Client: A lysine sits on a helix of my target, among aspartate, arginine and tyrosine neighbours. The protein is a DUF6883 domain-containing protein from Chloroflexota, and my binder is a nanobody.

Target sequence: MRIIGEVVIPPDKLSRYLLVWRPKSDKSQFLAQAGFTTQNTTDLDRALRRLVIENDAIPDRRDEYGQFVQIEGLLTGPSATLHVVIVWIRPANDARFRFVTLKPAR

Starting nanobody: QVQLVESGGGLVQPGGSLRLSCAASRSLRGVLYVGWYRQAPGKERESVASHEIGEEPEYADSVKGRFTISRDNAKNTVYLQMNSLKPEDTAVYYCTTLGYLESPLSWGQGTQVTVSS

Predicted complex (target, then binder):
């Protein structure tokens, strides 16, 4: 299916989770390969939103928090493109999909 | 925000075992990521174990085979089973979580583990 309408991407998930280095389960070094850093979080926000527009969402599990979907596609940054899977949730009480996390596609 | 309280630390002899607990203020089913970190005096905080939903648990090389992270959703608790403890495992241990809906990581207050004769 295609996600239609506005999605929610909490700014703190970009600036305080994805782009901050962690010794385990780190996303920041992967994202830095495409030029995403804490200095250009709006570039990452824009790239995530474009990926939603350009790709189909595949339904995943549903639980008490909502309906999960995955979007696999190309995340284009300032210096390179990454192949990713983006995880989104539509909460039970909201029509908008909310960004959960991303991971490298396999 | 998820509130976290660590417990189960203490004084133990080398080769001993402890199980740390991290009680969460809300359902762990809403938690994307759980982790255990430690900080010894004068050292930087380091990751010990972590588990992101949909992935295998990950461990620091220094603890692989000795430590196991787990969760109990019914009790809203994250565990760290620590076996074959060594003096170099002496540190304050912290639990962290990241929720599906919440943005920032949550941290507990820490629990002291001391391994000495």
């Amino acid at each position: 299916m295609r996600i239609i309408g506005e999605v929610v991407i909490p700014p703190d998930k970009l600036s305080r989770y994805l782009l901050v280095w962690r010794p385990k389960s780190d996303k920041s070094q992967f994202l830095a390969q495409a030029g995403f850093t804490t200095q250009n979080t709006t570039d990452l926000d824009r790239a995530l939103r474009r990926l939603v527009i350009e790709n189909d969402a595949i339904p995943d599990r549903r639980d008490e928090y909502g309906q999960f979907v995955q979007i696999e596609g190309l995340l284009t940054g300032p210096s390179a493109t990454l192949h990713v899977v983006i995880v989104w949730i539509r909460p039970a009480n909201d029509a908008r999909f909310r960004f959960v996390t991303l991971k490298p596609a396999r | 925000q998820v509130q976290l309280v660590e417990s189960g630390g203490g004084l133990v002899q080398p080769g001993g075992s402890l199980r740390l607990s991290c009680a969460a203020s809300r359902s762990l089913r809403g938690v994307l990521y759980v982790g255990w970190y430690r900080q010894a005096p004068g050292k930087e905080r380091e990751s010990v174990a972590s588990h992101e939903i949909g992935e295998e648990p990950e461990y620091a090389d220094s603890v692989k085979g000795r430590f196991t992270i787990s969760r109990d959703n019914a009790k809203n608790t994250v565990y760290l089973q620590m076996n074959s403890l060594k003096p170099e495992d002496t540190a304050v241990y912290y639990c962290t979580t990241l929720g599906y809906l919440e943005s920032p990581l949550s941290w507990g207050q820490g629990t002291q583990v001391t391994v000495s004769s």

Consultant: That is the target's Lys13, numbering each chain sequentially rather than by an antibody scheme. Every structure and outcome here is a computed prediction, not a measurement.

Client: Take the binder's Glu58 to Leu and Tyr100 to Asp. Glu58 in CDR2 hydrogen-bonds to the target's Ser25 backbone. Tyr100 in CDR3 bonds to target Lys13 and Arg61 and rests on Phe68 and Val100. Would predicted binding stay the same?

Consultant: No, it would decrease, with no reliable pose. Aspartate probably suits that hydrophobic patch poorly, though either substitution could be responsible.

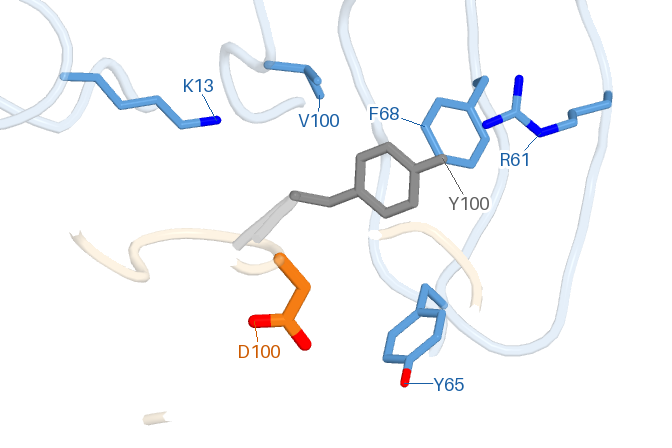
Tyr100 to Asp overlaid on the earlier pose near target Lys13, Arg61 and Phe68, with the old side chain gray, the new orange and target residues blue. Here and below, any dashes link polar atoms that lie close in one sampled model; the text follows the consensus of the predictions, so the two can differ.

Client: Is the prediction better or worse after Glu52 to Asp and Leu98 to Val? Glu52 in CDR2 forms a salt bridge with target Lys27, and Leu98 in CDR3 lies against target Tyr17.

Consultant: Neither, it should be similar, so the starting design stays. The shorter Asp52 loses the bridge, while Val98 still reaches Tyr17. A new bond from the binder's Gly99 backbone to target Lys13 may help compensate.

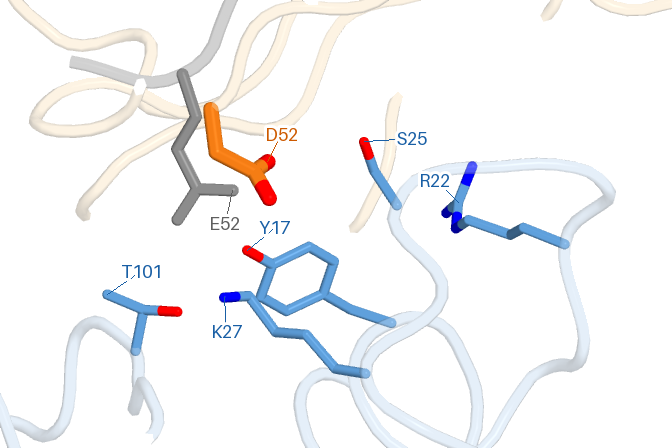
Glu52 to Asp near target Tyr17, Ser25 and Lys27.

Client: Which way does predicted binding move with Glu52 to Pro and Tyr100 to Thr, replacing the partners of target Lys27 and Phe68?

Consultant: Downward, and the placement is uncertain. Proline has no charge to offer the lysine, and threonine covers less surface than a ring, so both are plausible causes.

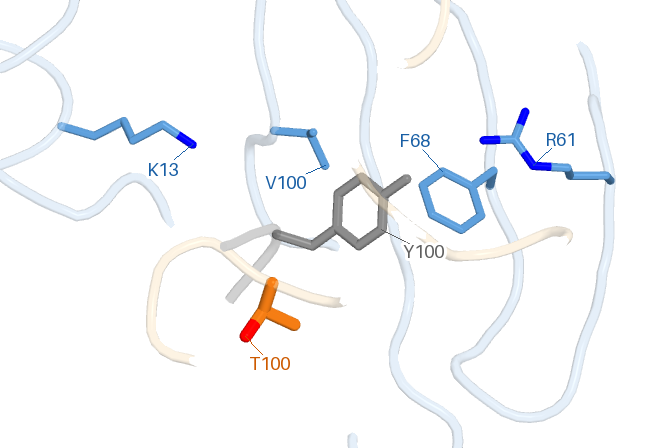
Tyr100 to Thr near target Lys13, Arg61, Phe68 and Val100.

Client: Ser50 in CDR2 grazes target Lys24 and Ser25, and Leu101 in CDR3 bonds through its backbone to target Arg98. With Ser50 to Arg and Leu101 to His, would modelled binding hold steady?

Consultant: No, it would fall, without a dependable pose. Arginine may be crowded or repelled near the target's lysines, but its effect cannot be separated from the histidine's.

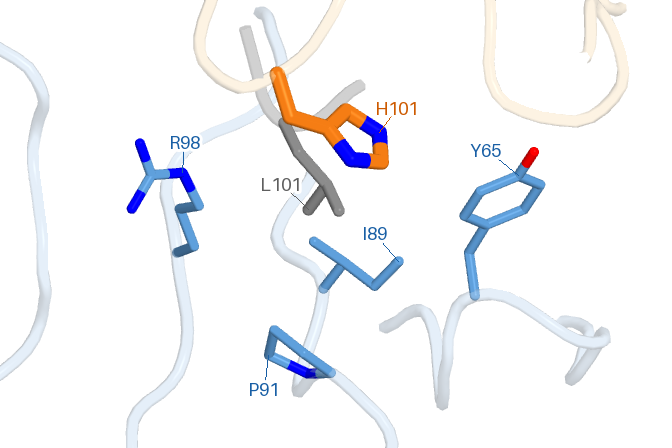
Leu101 to His overlaid on the earlier pose near target Ile89, Pro91 and Arg98.

Client: Better or worse with Tyr33 to Asp and Ser103 to Ile? Tyr33 in CDR1 brushes target Arg22 and Ser25, while Ser103 in CDR3 sits against target Asp12.

Consultant: Worse, apparently: the prediction finds no convincing complex. Those light contacts explain little, though Tyr33 might support the binder's own loops.

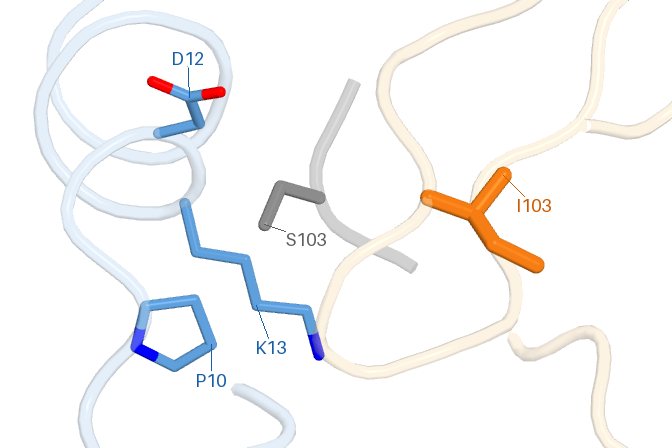
Ser103 to Ile overlaid on the earlier pose near target Pro10, Asp12 and Lys13.

Client: What direction is expected for Glu58 to Tyr and Tyr100 to Trp? The originals hydrogen-bond to target Ser25 and to target Lys13 and Arg61, respectively.

Consultant: Upward, making this the best design so far. Tyr58 lies against target Pro23 and Lys24. Trp100 gives up Arg61, keeps the backbone bond to Lys13, and adds target Tyr65 to its Phe68 and Val100 contacts. Broader nonpolar contact probably helps, though the credit is shared.

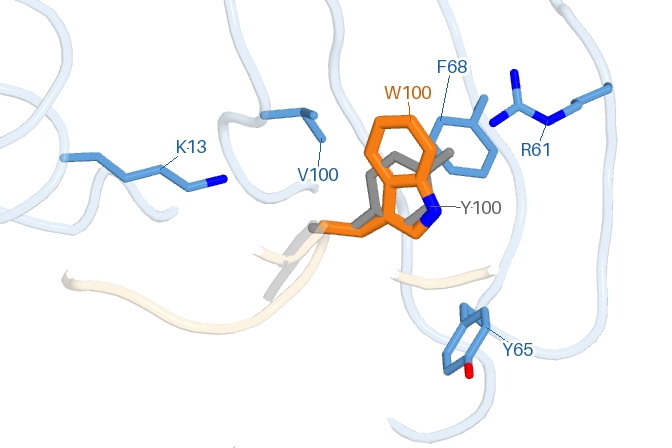
Tyr100 to Trp near target Lys13, Tyr65, Phe68 and Val100.

Client: On that design, Tyr33 leans on target Arg22 and Trp100 covers the aromatic patch. Would Tyr33 to Asp with Trp100 to Tyr leave predicted binding unchanged?

Consultant: No, it would drop sharply, with no trustworthy pose. Tyrosine at 100 docks in the starting design, whereas both Asp33 designs lose their pose, so I suspect the aspartate more.

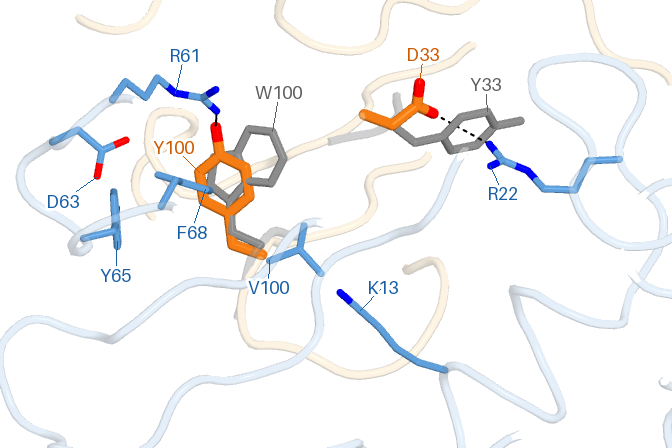
Trp100 to Tyr and Tyr33 to Asp, with target Arg22, Tyr65 and Phe68.

Client: Glu52 now pairs with target Arg22 and Lys27, and Leu98 still meets target Tyr17. Better or worse after Glu52 to Ser and Leu98 to Tyr?

Consultant: Much worse in the prediction, and no pose is secure. Serine removes an acid from a basic neighbourhood, and tyrosine may be too large at 98.

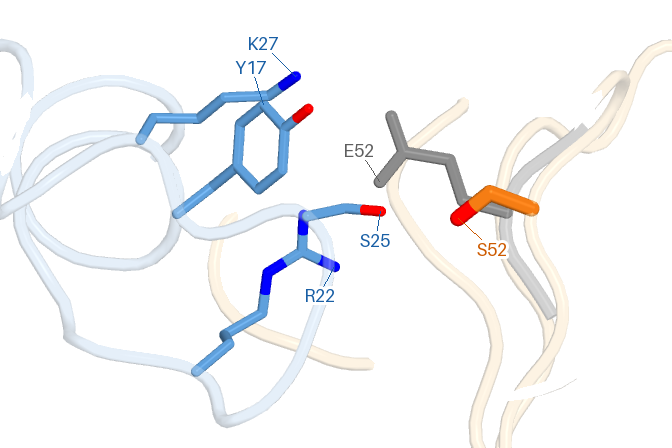
Glu52 to Ser overlaid on the earlier pose near target Arg22 and Lys27.

Client: In CDR1, Ser27 bonds through its backbone to target Tyr65, which Gly30 just skims. Where do Ser27 to Gln and Gly30 to Leu take modelled binding?

Consultant: Steeply downward, without a clear docking position. Larger side chains might crowd Tyr65 or reshape the loop, but the contacts don't settle it.

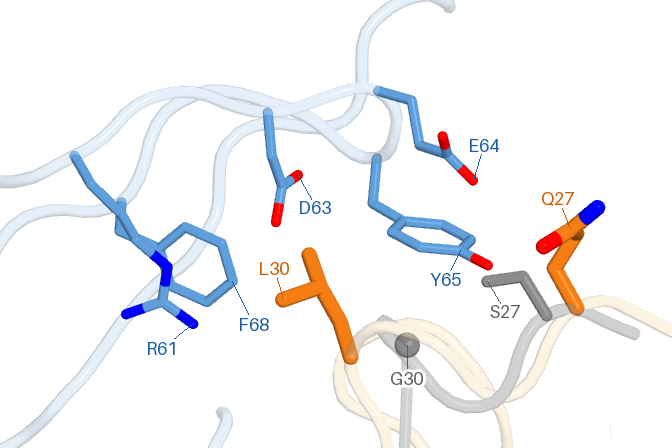
Ser27 to Gln and Gly30 to Leu overlaid on the earlier pose near target Glu64 and Tyr65.

Client: Leu101 rests on target Ile89 and Pro91, and Pro104 in CDR3 on target Asp12 and Arg16. Would predicted binding be the same with Leu101 to Asn and Pro104 to His?

Consultant: No, it would decrease greatly, leaving the pose in doubt. Polar asparagine is probably a poor match for those nonpolar residues, though histidine may contribute.

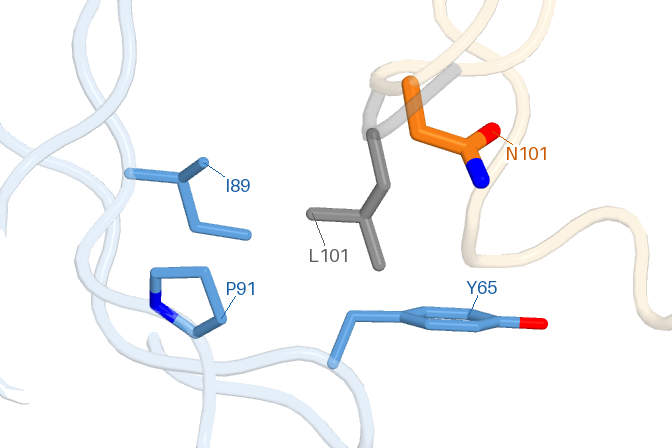
Leu101 to Asn near target Tyr65, Ile89 and Pro91.

Client: And Leu98 to Gly with Pro104 to Gly, removing the side chains against target Tyr17, Asp12 and Arg16: better or worse?

Consultant: Far worse is the prediction, again with no firm pose. Lost packing or an overly flexible CDR3 could explain it.

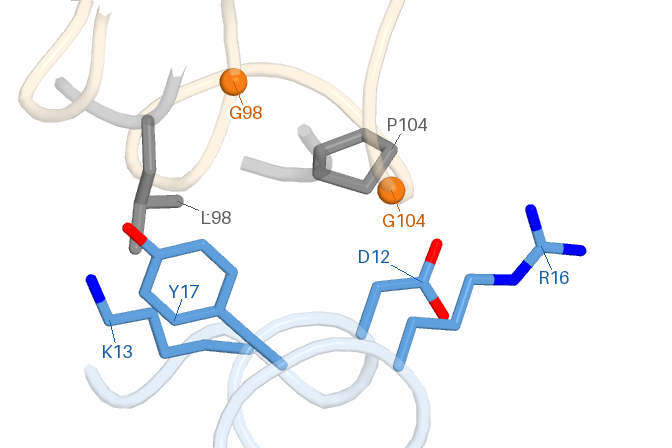
Pro104 to Gly and Leu98 to Gly, with target Asp12, Arg16 and Tyr17.

Client: In CDR2, Ile53 has no lasting target contact, and Glu55 only brushes target Ser25. What direction is predicted for Ile53 to His with Glu55 to Tyr?

Consultant: Upward, and this becomes the best design so far. Tyr55 packs against Ser25 and hydrogen-bonds to target Lys27, while His53 merely grazes target Arg61. A ring with a polar tip seems the likelier contributor, although it isn't isolated.

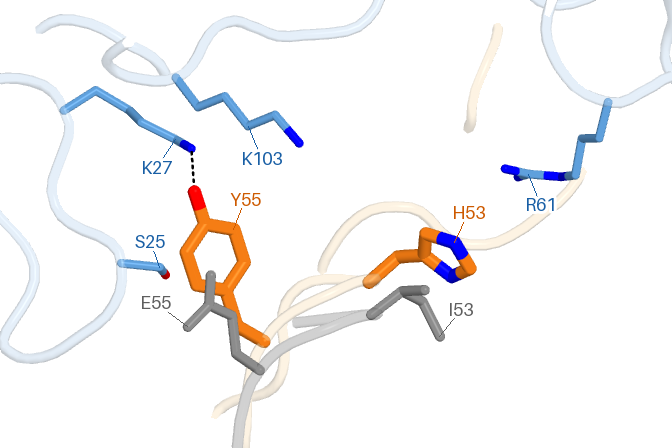
Glu55 to Tyr and Ile53 to His, with target Ser25, Lys27 and Arg61.

Client: Tyr58 covers target Pro23 and Lys24. Pro104 contacts target Asp12, Lys13 and Arg16, with a backbone bond to the arginine. Would Tyr58 to Glu and Pro104 to Leu preserve predicted binding?

Consultant: No, it would fall a long way. Glu58 hydrogen-bonds to target Ser25 instead, and Leu104 keeps only the packing on Asp12 and Arg16. The new polar bonds apparently cannot make up for what is lost.

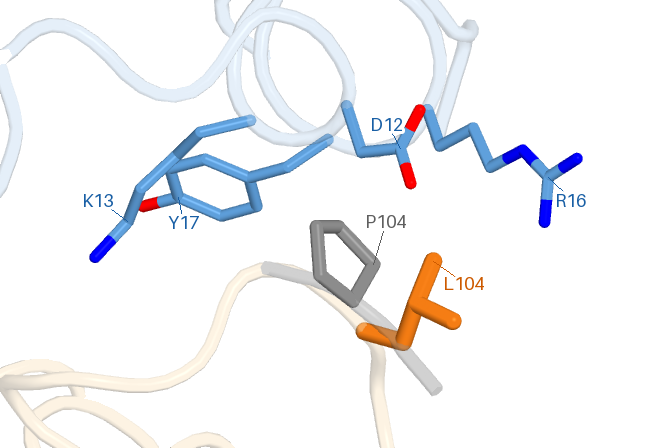
Pro104 to Leu near target Asp12, Lys13 and Arg16.

Client: Suppose Pro104 to Leu comes instead with Leu98 to Met, where the leucine touches target Lys13 and Tyr17. Better or worse?

Consultant: Neither, predicted binding is similar, and the design isn't adopted. Met98 keeps both contacts, and Leu104 again meets target Asp12 and Arg16. Since Leu104 is tolerated here, losing Tyr58 probably explains the previous drop.

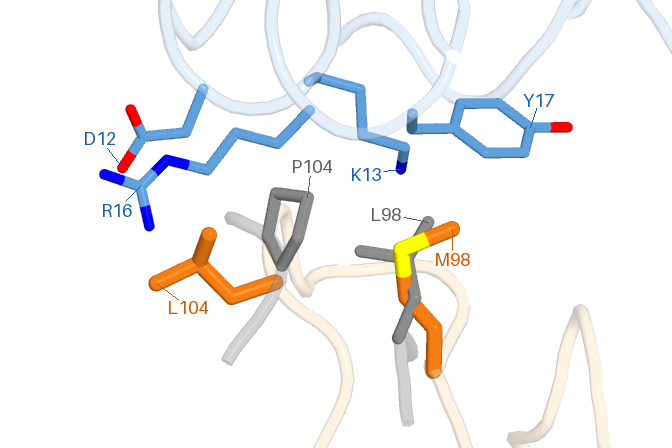
Pro104 to Leu and Leu98 to Met, with target Lys13, Arg16 and Tyr17.

Client: Which direction does the prediction take for Pro104 to Gly alone, replacing the ring against target Asp12, Lys13 and Arg16?

Consultant: Upward, so it is carried forward. Gly104 makes no consistent contact, but the binder's Ser103 gains a backbone-to-backbone bond with Lys13 and touches target Pro10. Glycine may let the loop settle closer. That also casts suspicion on Gly98 in the earlier glycine pair.

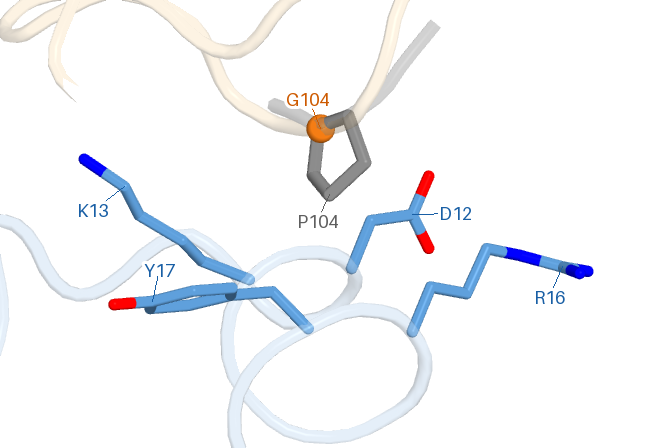
Pro104 to Gly near target Asp12, Lys13 and Arg16.

Client: Besides those contacts, Ser103 now hydrogen-bonds to target Arg98, while Leu105 in CDR3 scarcely reaches target Arg16. With Ser103 to Gly and Leu105 to Phe, would modelled binding remain the same?

Consultant: No, it would increase, and both are kept. Gly103 retains only the Lys13 bond, and the backbones of the binder's Gly99 and Glu102 now bond to that lysine too. Phe105 packs against target Tyr17 and Arg22. Flexibility and the new ring may both help.

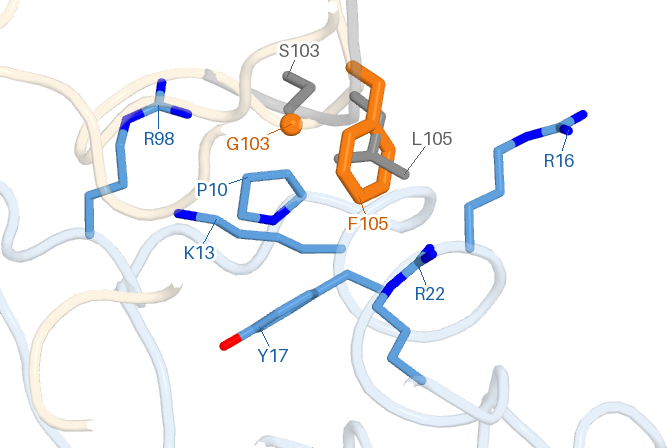
Ser103 to Gly and Leu105 to Phe, with target Lys13, Tyr17 and Arg22.

Client: His53 grazes target Arg61, and Tyr55 engages target Ser25 and Lys27. Better or worse after His53 to Thr and Tyr55 to Glu?

Consultant: Much worse, according to the prediction. Thr53 has no stable contact, Glu55 hardly meets Ser25, and the binder's Glu52 loses its bond to that serine. This supports tyrosine at 55, although 53 changes too.

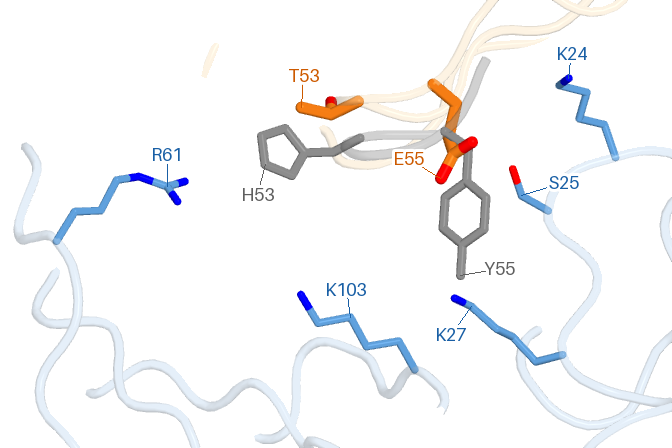
Tyr55 to Glu and His53 to Thr, with target Ser25, Lys27 and Arg61.

Client: Arg29 in CDR1 forms a salt bridge with target Glu64, and Leu98 lies on target Lys13 and Tyr17. What direction is expected for Arg29 to Leu with Leu98 to Ile?

Consultant: No directional change, so neither is kept. Leu29 only skims target Glu64 and Tyr65, and Ile98 keeps Lys13 but loses Tyr17. The salt bridge therefore seems dispensable.

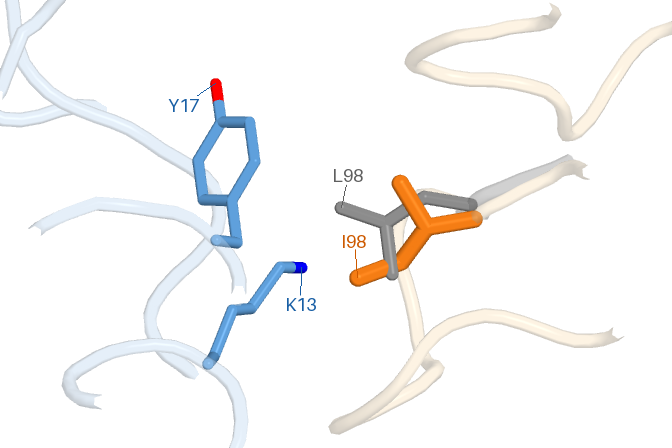
Leu98 to Ile near target Lys13 and Tyr17.

Client: Which design is best overall?

Consultant: The one with His53, Tyr55, Tyr58, Trp100, Gly103, Gly104 and Phe105. It is predicted to bind far better than the start, with a confidently modelled interface.

Final sequence: QVQLVESGGGLVQPGGSLRLSCAASRSLRGVLYVGWYRQAPGKERESVASHEHGYEPYYADSVKGRFTISRDNAKNTVYLQMNSLKPEDTAVYYCTTLGWLEGGFSWGQGTQVTVSS

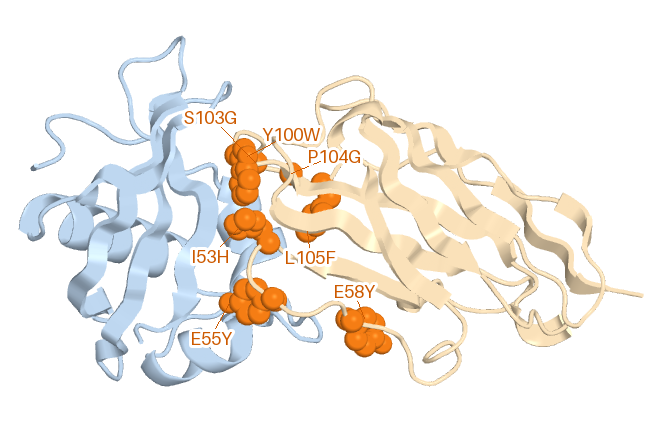
The final complex, with the target pale blue, the binder pale orange and side chains differing from the start as orange spheres.

Client: So what does this target want?

Consultant: The predictions favor a CDR3 whose backbone hydrogen-bonds to target Lys13, with glycines at binder positions 103 and 104. Around it they favor nonpolar side chains: tryptophan at 100 on target Tyr65, Phe68 and Val100, leucine at 101 on target Ile89 and Pro91, phenylalanine at 105 on target Tyr17 and Arg22, and a medium-sized aliphatic residue at 98. In CDR2, they favor tyrosines at 55 and 58 along the target's Pro23 to Lys27 stretch, and an acid at 52.

They argue against small polar residues at 100, polar ones at 101, glycine or tyrosine at 98, aspartate at 33, glutamate at 55 or 58, and added bulk at 27, 30 or 50. Those warnings come from paired substitutions, so each is an inference.